# Side-chain changes in a nanobody directed at a Bacteroidota four-helix bundle protein

The target was a four-helix bundle protein from Bacteroidota: MRKELENRLIEFSIQIFELSKVVEKDYFETYLLNQLMRSSASAALNYGEAQGAESKKDFIHKVSLVLKELRESNVNLKILAKTGSVSDQSLMEKASEESKQLVSIFYRTAQTAKKNQGN

The starting nanobody, numbered sequentially along its chain, was: QVQLQESGGGLVQAGGSLRLSCAASGSNFIFKLMDWDRQAPGKQRELVATIATNGNALYADSVKGRFTISRDNAKNTVYLQMNSLKPEDTAVYYCNALYQDSDGEFYDYWGQGTQVTVSS

Predicted complex (target, then binder):
């Protein structure tokens, strides 16, 4: 499961990159896309670091950072969708759906990790 | 009030099969995820399998190729088909359902668990 989730986060960053190619870019859209690229890549990097966590508390902290970055990505995708600047609605819908699933999965991952801490 | 009821646990010999079911009642929610967790004695709870509304599933590496998760959205029910069971699969299996409201708030619901025991 952990390798599969890491790969999904990496592929999500690639989806954001591909989505950026089909956005009409003015100042605002460029800002959103830069934030999306940062947040999606940071989610993948934080989960990669969580794989090497040295304690349950460290793992929970790093997974919570993954969740934070994914929530940011989801909101930025909602804003981007409302701009009307995306010419490929299939790519927009795929990225939006993946972001929602990843938020749900990492929320669940954090909750299980906290439950296992027993406190 | 949402309630989750697991069924299908029991005693089985190694190499055997079981099918777990979990029905959610008390709401018309469409759950974002429905999951199976397990906890063996003295071990931490682990996610076994999860399935999204559209049928996308993820599995723990230890059960991949042997277990299959599925869901029936109309019945708010999740299933776990467990094949080629091993003694290390012995655990209490818990059902979880994750709802997200229109404001983005998450609510998770847990069943009471069902015992699966695999004898050698």
């Amino acid at each position: 499961m952990r390798k599969e989730l890491e790969n999904r986060l990496i592929e999500f960053s690639i989806q954001i990159f591909e989505l950026s190619k089909v956005v009409e870019k003015d100042y605002f859209e460029t800002y959103l896309l830069n934030q999306l690229m940062r947040s999606s890549a940071s989610a993948a990097l934080n989960y990669g670091e969580a794989q090497g966590a040295e304690s349950k508390k460290d793992f929970i902290h790093k997974v919570s950072l993954v969740l934070k970055e994914l929530r940011e990505s989801n909101v930025n995708l909602k804003i981007l969708a409302k701009t009307g600047s995306v010419s490929d609605q299939s790519l927009m819908e795929k990225a939006s759906e993946e972001s929602k699933q990843l938020v749900s999965i990492f929320y669940r991952t954090a909750q299980t990790a906290k439950k296992n801490q027993g406190n | 009030q949402v309630q989750l009821q697991e069924s299908g646990g029991g005693l089985v010999q190694a190499g055997g099969s079981l099918r777990l079911s979990c029905a959610a009642s008390g709401s018309n929610f469409i759950f974002k995820l429905m999951d199976w967790d397990r906890q063996a004695p003295g071990k931490q709870r682990e996610l076994v399998a999860t399935i999204a509304t559209n049928g996308n599933a993820l599995y723990a590496d230890s059960v991949k190729g042997r277990f299959t998760i599925s869901r029936d959205n109309a019945k708010n029910t999740v299933y776990l088909q467990m094949n080629s069971l091993k003694p290390e699969d012995t655990a209490v299996y818990y059902c979880n359902a994750l709802y997200q409201d229109s404001d983005g708030e998450f609510y998770d619901y847990w069943g009471q668990g069902t015992q699966v025991t695999v004898s050698s």

All structures and binding changes described here came from computational prediction, and none was measured.

## 1. Asp35→Tyr + Tyr59→Thr + Asn96→Leu

In the starting nanobody, the first template, Asp35 (CDR1) formed a salt bridge with target Arg108, and Asn96 (CDR3) hydrogen-bonded to the same arginine. Tyr59 (CDR2) grazed target Met1 and Glu4. The variant was predicted to bind far worse and was dropped. It had no reliable pose, perhaps because the arginine lost two polar partners at once.

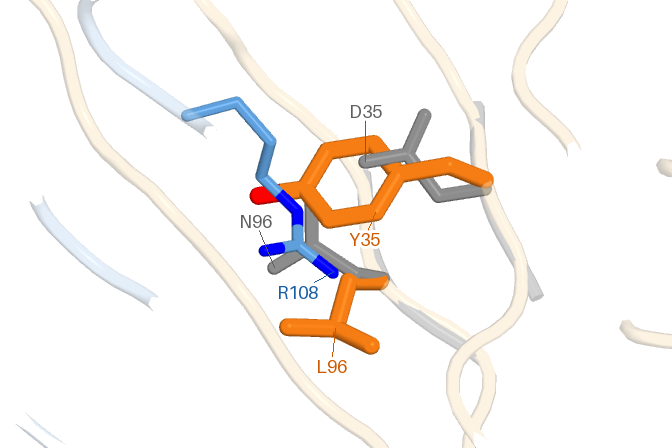
Asp35→Tyr + Asn96→Leu overlaid on the template's pose near target Arg108, with old side chains gray, new ones orange and target residues blue. Throughout, dashed lines are the polar contacts of just the one model drawn; some don't hold up in repeat predictions, and the text doesn't count them.

## 2. Lys32→Gln + Asp35→Gln + Gly104→Trp

Besides replacing Asp35, this round altered Lys32 (CDR1) and Gly104 (CDR3), which brushed target Ser104 and Arg71, respectively. Predicted binding was essentially unaffected, and the template stayed. Gln35 rested against Arg108 without a salt bridge, while Trp104 reached target Asn74, Val75 and Lys78. The added packing may have offset the lost charge pair.

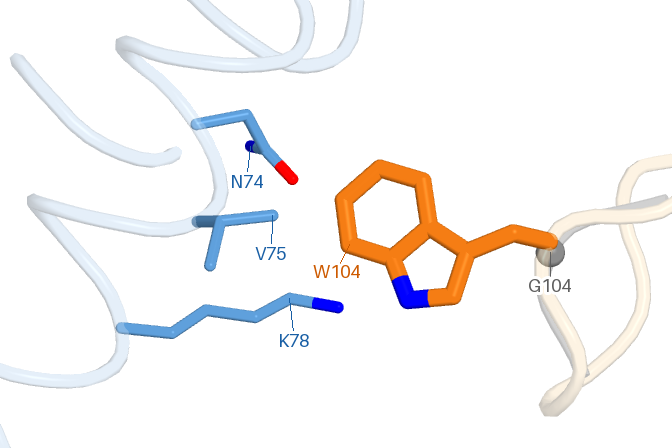
Gly104→Trp with target Asn74, Val75 and Lys78.

## 3. Gly104→Gln

Gly104, at the fringe of target Arg71, was now changed alone. Modelled binding stayed level, so the glycine was retained. Gln104 only skimmed target Arg71 and Lys78, suggesting room for a side chain but little reward for this neutral amide.

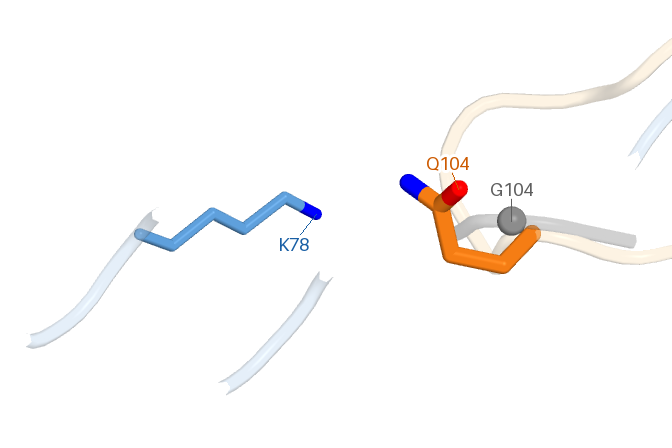
Gly104→Gln with target Lys78.

## 4. Glu105→Ile

The nanobody's Glu105 (CDR3) had no consistent contact with the target. In the modelled complex, the variant bound far less favorably than the template. No dependable pose emerged, and the contacts did not explain why. The glutamate may have supported the loop's shape or complemented the target's positive charge at a distance.

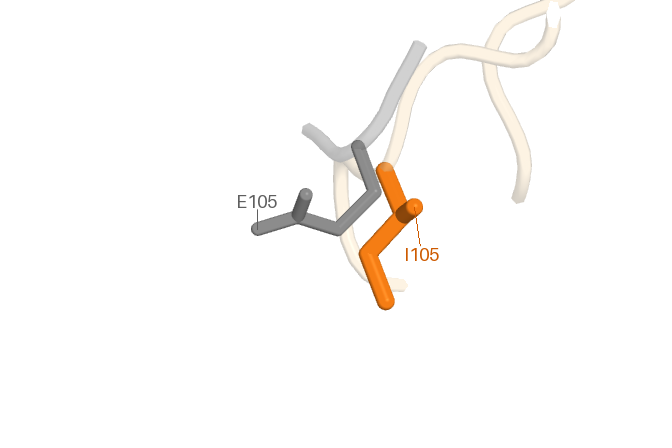
Glu105→Ile overlaid on the template's pose, with no target residue close enough to draw.

## 5. Leu58→Val + Leu98→Lys + Phe106→Asn

Leu58 (CDR2) lay against target Glu4, Leu5 and Ile105. In CDR3, Leu98 and Phe106 both covered target Ser104 and Tyr107, and Phe106 also met Val103. Predicted engagement was greatly reduced, with no credible pose. Shortening one hydrophobic side chain and making two others polar probably removed too much nonpolar packing.

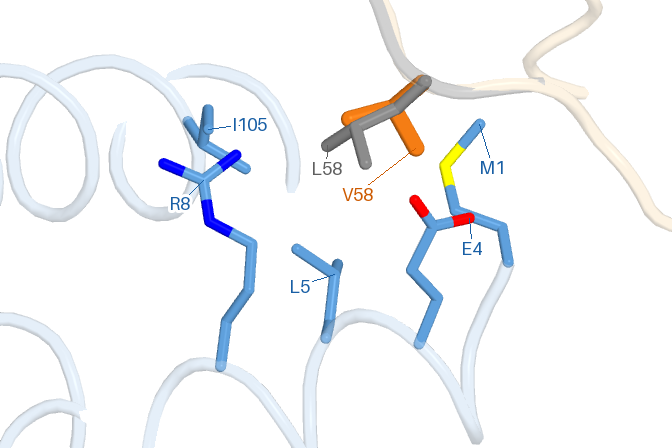
Leu58→Val overlaid on the template's pose, with target Met1, Glu4, Leu5, Arg8 and Ile105.

## 6. Asp35→Tyr + Asn54→Leu + Leu98→Gly

Asn54 (CDR2) hydrogen-bonded to target Gln101, while Asp35 and Leu98 held target Arg108 and the Ser104–Tyr107 surface. Computed binding moved sharply downward, and the nanobody could not be placed with confidence. Each change removed a different kind of interaction, so none could be singled out.

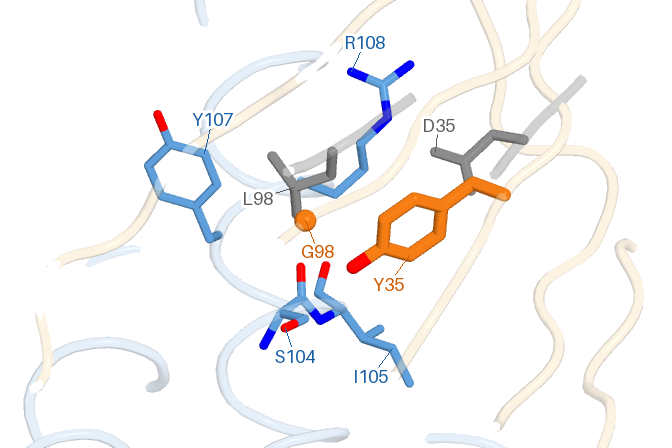
Asp35→Tyr + Leu98→Gly with target Ser104, Ile105, Tyr107 and Arg108.

## 7. Phe29→Val + Ala52→Leu + Ser102→Asp

Ala52 (CDR2) sat against target Gln101, whereas Phe29 (CDR1) and Ser102 (CDR3) made no lasting contact. The variant was rejected as a far poorer predicted binder. It lacked a reliable pose, a result that these sparse contacts left unexplained.

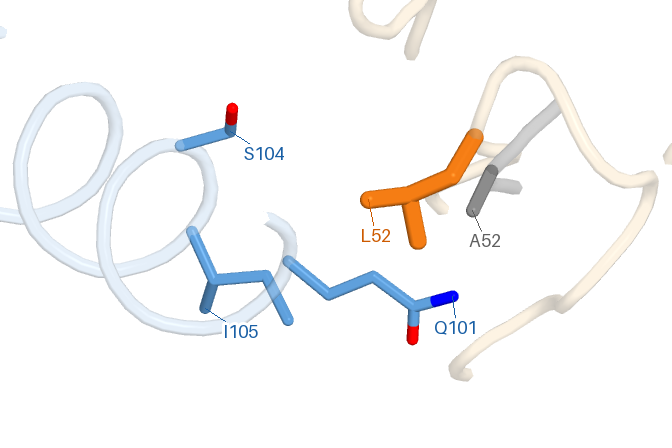
Ala52→Leu with target Gln101, Ser104 and Ile105.

## 8. Asn54→Ser

This round isolated Asn54, a hydrogen-bonding partner of target Gln101. The change diminished predicted binding and was not kept. Ser54 still made the hydrogen bond, so the longer amide presumably offered better geometry than the hydroxyl.

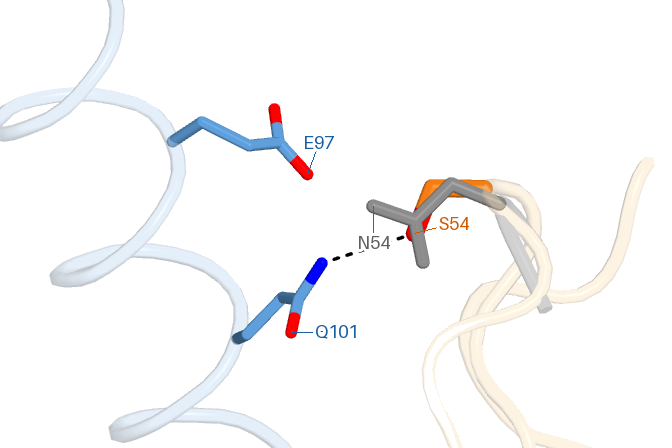
Asn54→Ser with target Glu97 and Gln101.

## 9. Leu33→Tyr + Asp35→Thr + Phe106→Leu

Leu33 (CDR1) nestled against target Ser104 and Ile105, Asp35 paired with target Arg108, and Phe106 covered target Val103, Ser104 and Tyr107. Modelled binding dropped steeply, leaving no trustworthy pose. Crowding at position 33, the missing charge and the lost aromatic ring were all plausible causes.

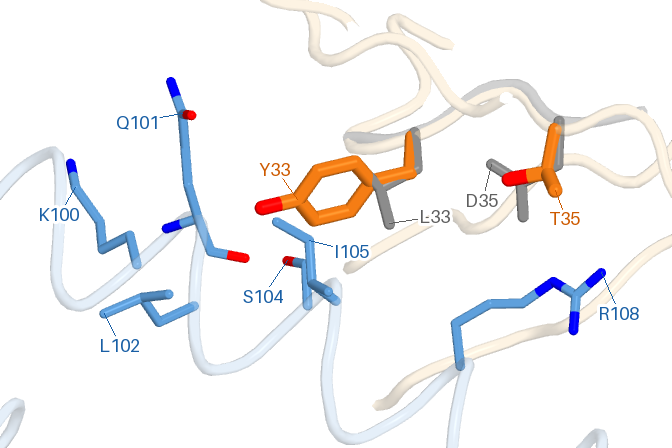
Leu33→Tyr + Asp35→Thr overlaid on the template's pose, with target Gln101, Ser104, Ile105 and Arg108 among the residues drawn.

## 10. Leu33→Asn + Asn96→Trp + Asp108→Gln

The nanobody's Asp108 (CDR3), in light contact with target Gln111, was changed together with Leu33 and Asn96, which met target Ser104, Ile105 and Arg108. The variant was computed to bind far less favorably than the template and had no settled pose. Asparagine probably suited the isoleucine poorly, and tryptophan may have crowded the arginine.

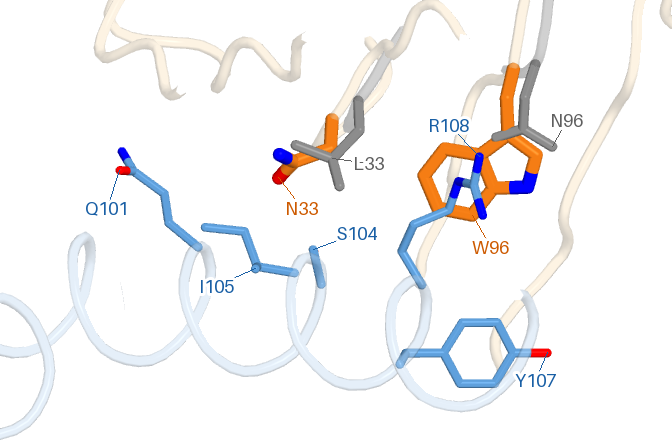
Leu33→Asn + Asn96→Trp with target Gln101, Ser104, Ile105, Tyr107 and Arg108.

## 11. Asn96→Lys

Asn96, hydrogen-bonded to target Arg108, was replaced alone. The predicted effect was a large loss of engagement, with no confident placement. Lysine likely put a repelling charge beside the arginine, although the poor results with leucine and tryptophan suggested that size also mattered.

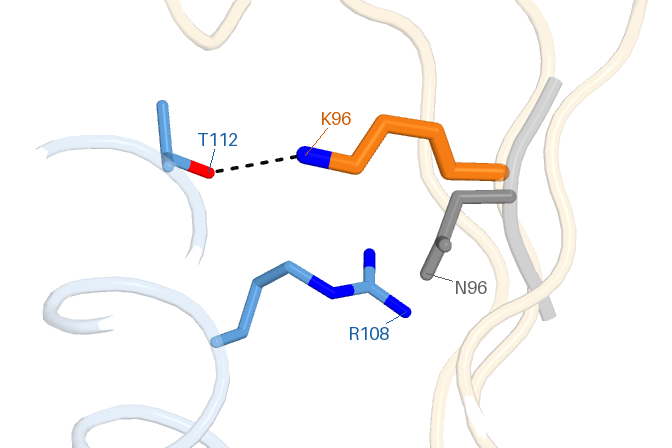
Asn96→Lys with target Arg108 and Thr112.

## 12. Lys32→Thr

Lys32 made only glancing contact with target Ser104. Computed binding moved upward, and the variant became the template. Thr32 lightly touched target Lys100 as well as Ser104, and Phe106 gained packing against target Arg71. Removing a positive charge near Lys100 may have helped, although glutamine here had brought no net gain amid the other changes of round 2.

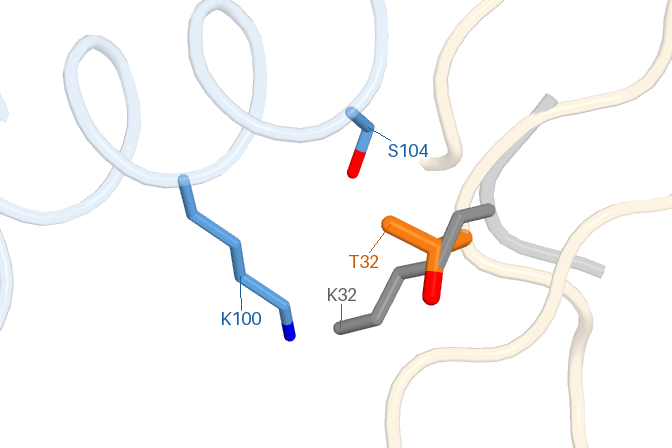
Lys32→Thr with target Lys100 and Ser104.

## 13. Phe29→Val + Ala52→Leu + Gln100→Tyr

Phe29 had no steady partner, Ala52 met target Gln101, and Gln100 (CDR3) skimmed target Lys100, Val103 and Ser104. The variant was predicted to bind better and was kept as the new template.

Leu52 extended to target Ile105, Tyr100 lay on target Val103, and Val29 stayed clear. Thr32 and Leu33 gained packing on target Lys100 and Arg108, respectively, and the Ser102 backbone hydrogen-bonded to target Lys78. Asn56 lost its bond to target Gln101, and Phe106 left target Ser104. Better hydrophobic coverage probably outweighed these losses. Since Val29 and Leu52 had also appeared in round 7, their effect seemed to depend on context.

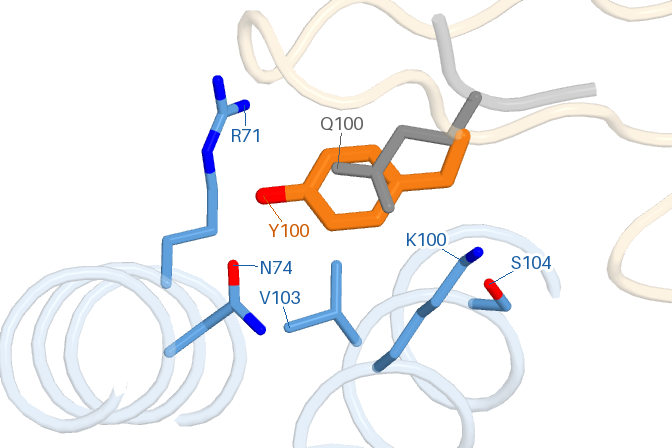
Gln100→Tyr with target Arg71, Asn74, Lys100, Val103 and Ser104.

## 14. Asp35→Val + Ala57→Glu + Phe106→Glu

Phe106 now spanned target Arg71, Val103 and Tyr107, Asp35 still paired with target Arg108, and Ala57 (CDR2) bordered target Glu4. Predicted binding was severely diminished, and no firm pose remained. Beyond the lost salt bridge, the new carboxylates probably fitted badly, one facing a partly nonpolar patch and the other a like charge.

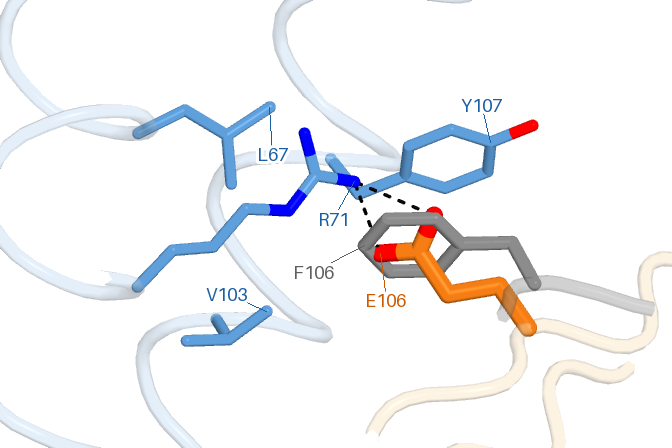
Phe106→Glu with target Leu67, Arg71, Val103 and Tyr107.

## 15. Asn54→Leu + Leu58→Phe + Phe106→Gly

Asn54 bonded to target Gln101, Leu58 adjoined target Glu4, Leu5 and Ile105, and Phe106 covered the patch around target Val103. Modelled binding fell a long way, without a convincing pose. Leucine could not supply the hydrogen bond and glycine offered no ring, so the cost of Phe58 itself remained unknown.

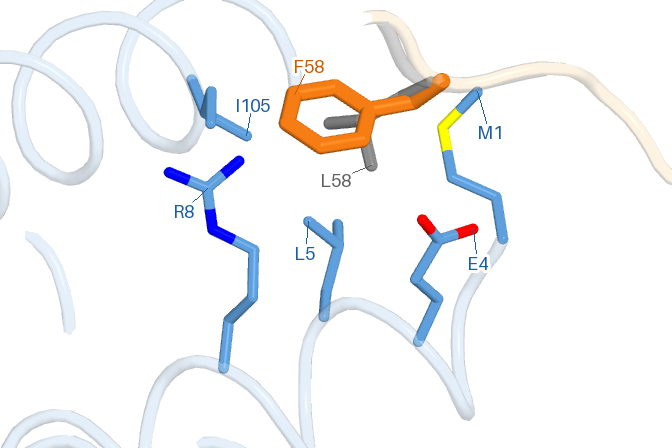
Leu58→Phe overlaid on the template's pose, with target Met1, Glu4, Leu5, Arg8 and Ile105.

## 16. Leu33→Tyr + Tyr59→Ile + Phe106→Leu

Leu33 touched target Ser104, Ile105 and Arg108, Tyr59 grazed target Met1, and Phe106 met target Arg71, Val103 and Tyr107. In the prediction, the variant bound far less favorably than the template. Tyr33 kept the same partners and Ile59 remained peripheral, but Leu106 retained only Tyr107. Leu58 also lost target Leu5, and framework Trp110 lost target Lys115. Leucine appeared too small to replace the ring, though Tyr33 may also have shifted the fit.

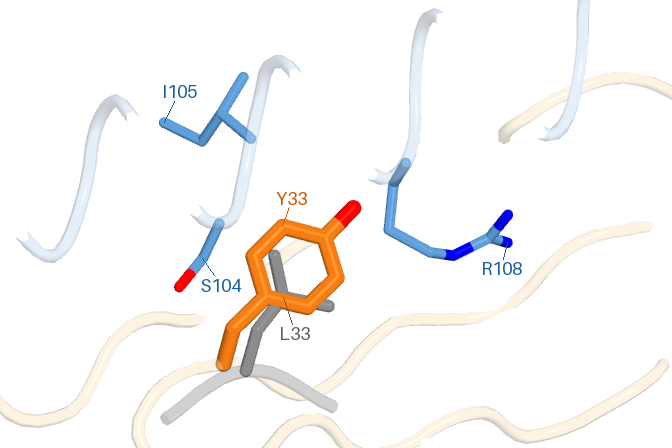
Leu33→Tyr with target Ser104, Ile105 and Arg108.

## 17. Ser102→Asp + Gly104→Asp + Asp108→Pro

In the template's CDR3, the backbones of Ser102 and Gly104 hydrogen-bonded to target Lys78 and Arg71, respectively, and Asp108 leaned on target Tyr107. Predicted engagement improved, and all three changes entered the template.

Asp102 kept the backbone bond and added a salt bridge to target Lys100, while Asp104 formed one with Arg71. Pro108 only brushed target Tyr107 and Gln111. Asn96 lost its hydrogen bond to target Arg108, and Trp110 lost its packing on that arginine and Lys115. Charge complementarity was the likeliest benefit, although no change was isolated and Asp102 had been part of the poorly ranked variant of round 7.

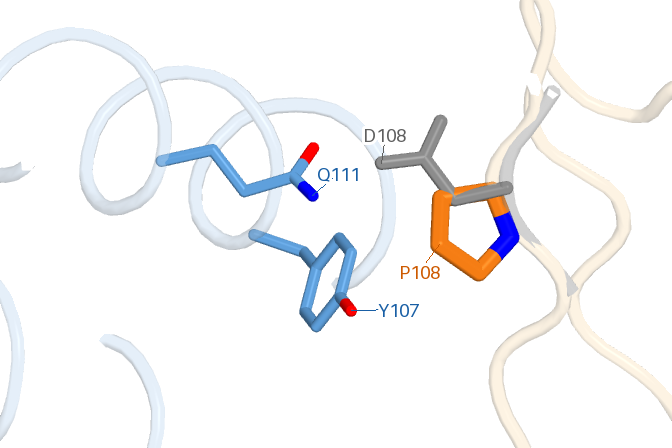
Asp108→Pro with target Tyr107 and Gln111.

## 18. Ile30→Lys

Ile30 (CDR1) had no persistent contact with the target. Computed binding moved neither up nor down, and the template stood. Lys30 also stayed clear, probably facing solvent, and Trp110 picked up target Gln111 and Lys115 without evident benefit.

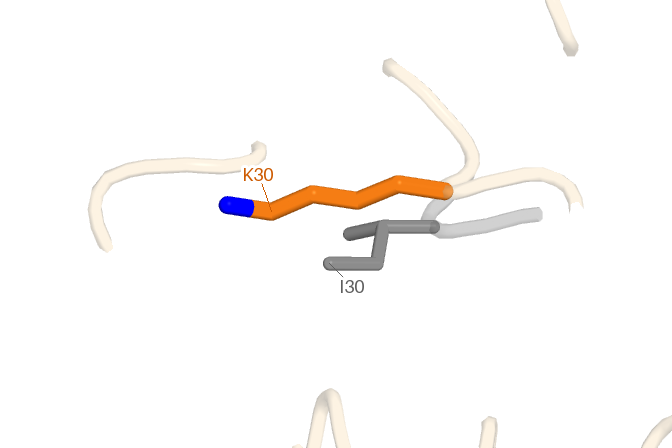
Ile30→Lys, with no target residue close enough to draw.

## 19. Leu33→Ile + Leu98→Ile + Asp104→Thr

Leu33 met target Ser104, Ile105 and Arg108, Leu98 met target Ser104 and Tyr107, and Asp104 paired with target Arg71. The variant was predicted to bind far worse and was discarded. Ile33 lost Arg108, Ile98 traded Ser104 for Arg108, and Thr104 scarcely reached Arg71. Asn54 also lost its bond to target Gln101, although Asp35 and Trp110 gained some packing. Both the missing salt bridge and the β-branched shape of the isoleucines may have contributed.

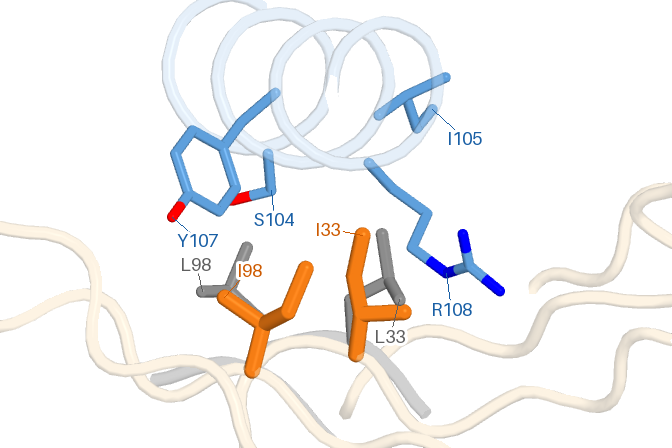
Leu33→Ile + Leu98→Ile with target Ser104, Ile105, Tyr107 and Arg108.

## What the predictions favored

The best design was the template from round 17, carrying Phe29→Val + Lys32→Thr + Ala52→Leu + Gln100→Tyr + Ser102→Asp + Gly104→Asp + Asp108→Pro. It had a confidently modelled interface and was predicted to bind far better than the starting nanobody.

Its sequence was: QVQLQESGGGLVQAGGSLRLSCAASGSNVIFTLMDWDRQAPGKQRELVATILTNGNALYADSVKGRFTISRDNAKNTVYLQMNSLKPEDTAVYYCNALYYDDDDEFYPYWGQGTQVTVSS

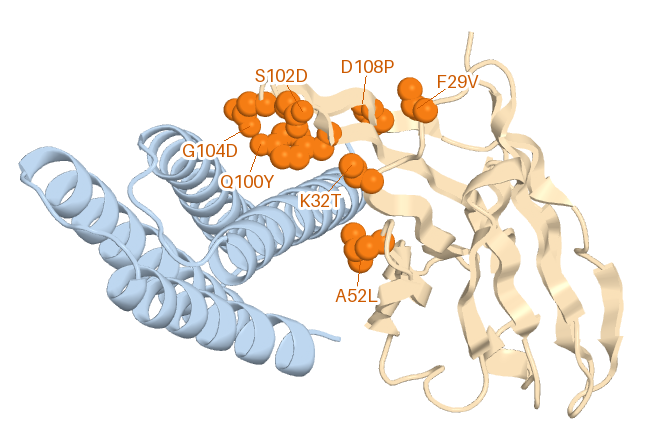
The final complex, with the target pale blue, the nanobody pale orange and side chains that differ from the start as orange spheres.

The predictions favored a hydrophobic center over target Val103, Ser104, Ile105 and Tyr107, supplied by the nanobody's leucines at 33, 52, 58 and 98 and aromatic rings at 100 and 106. Around it, they favored acids facing basic target residues: Asp35 and framework Asp37 at Arg108, Asp102 at Lys100, and Asp104 at Arg71. Asn54 suited target Gln101, the small, neutral Asn96 suited Arg108, and Thr32 was preferred to lysine beside Lys100. Unchanged framework residues, including Gln44, Arg45, Leu47, Asp61 and Lys64, held the two ends of the target chain.

The clearest things to avoid in the nanobody were lysine at 96, serine at 54 and isoleucine in place of Glu105, each of which lowered predicted binding on its own. Every variant that altered Leu33, Leu58, Leu98 or Phe106, or put tyrosine, threonine or valine at 35, also fared far worse, though always with other changes present. The predictions therefore favored preserving this center and adding complementary packing and charge at its edges.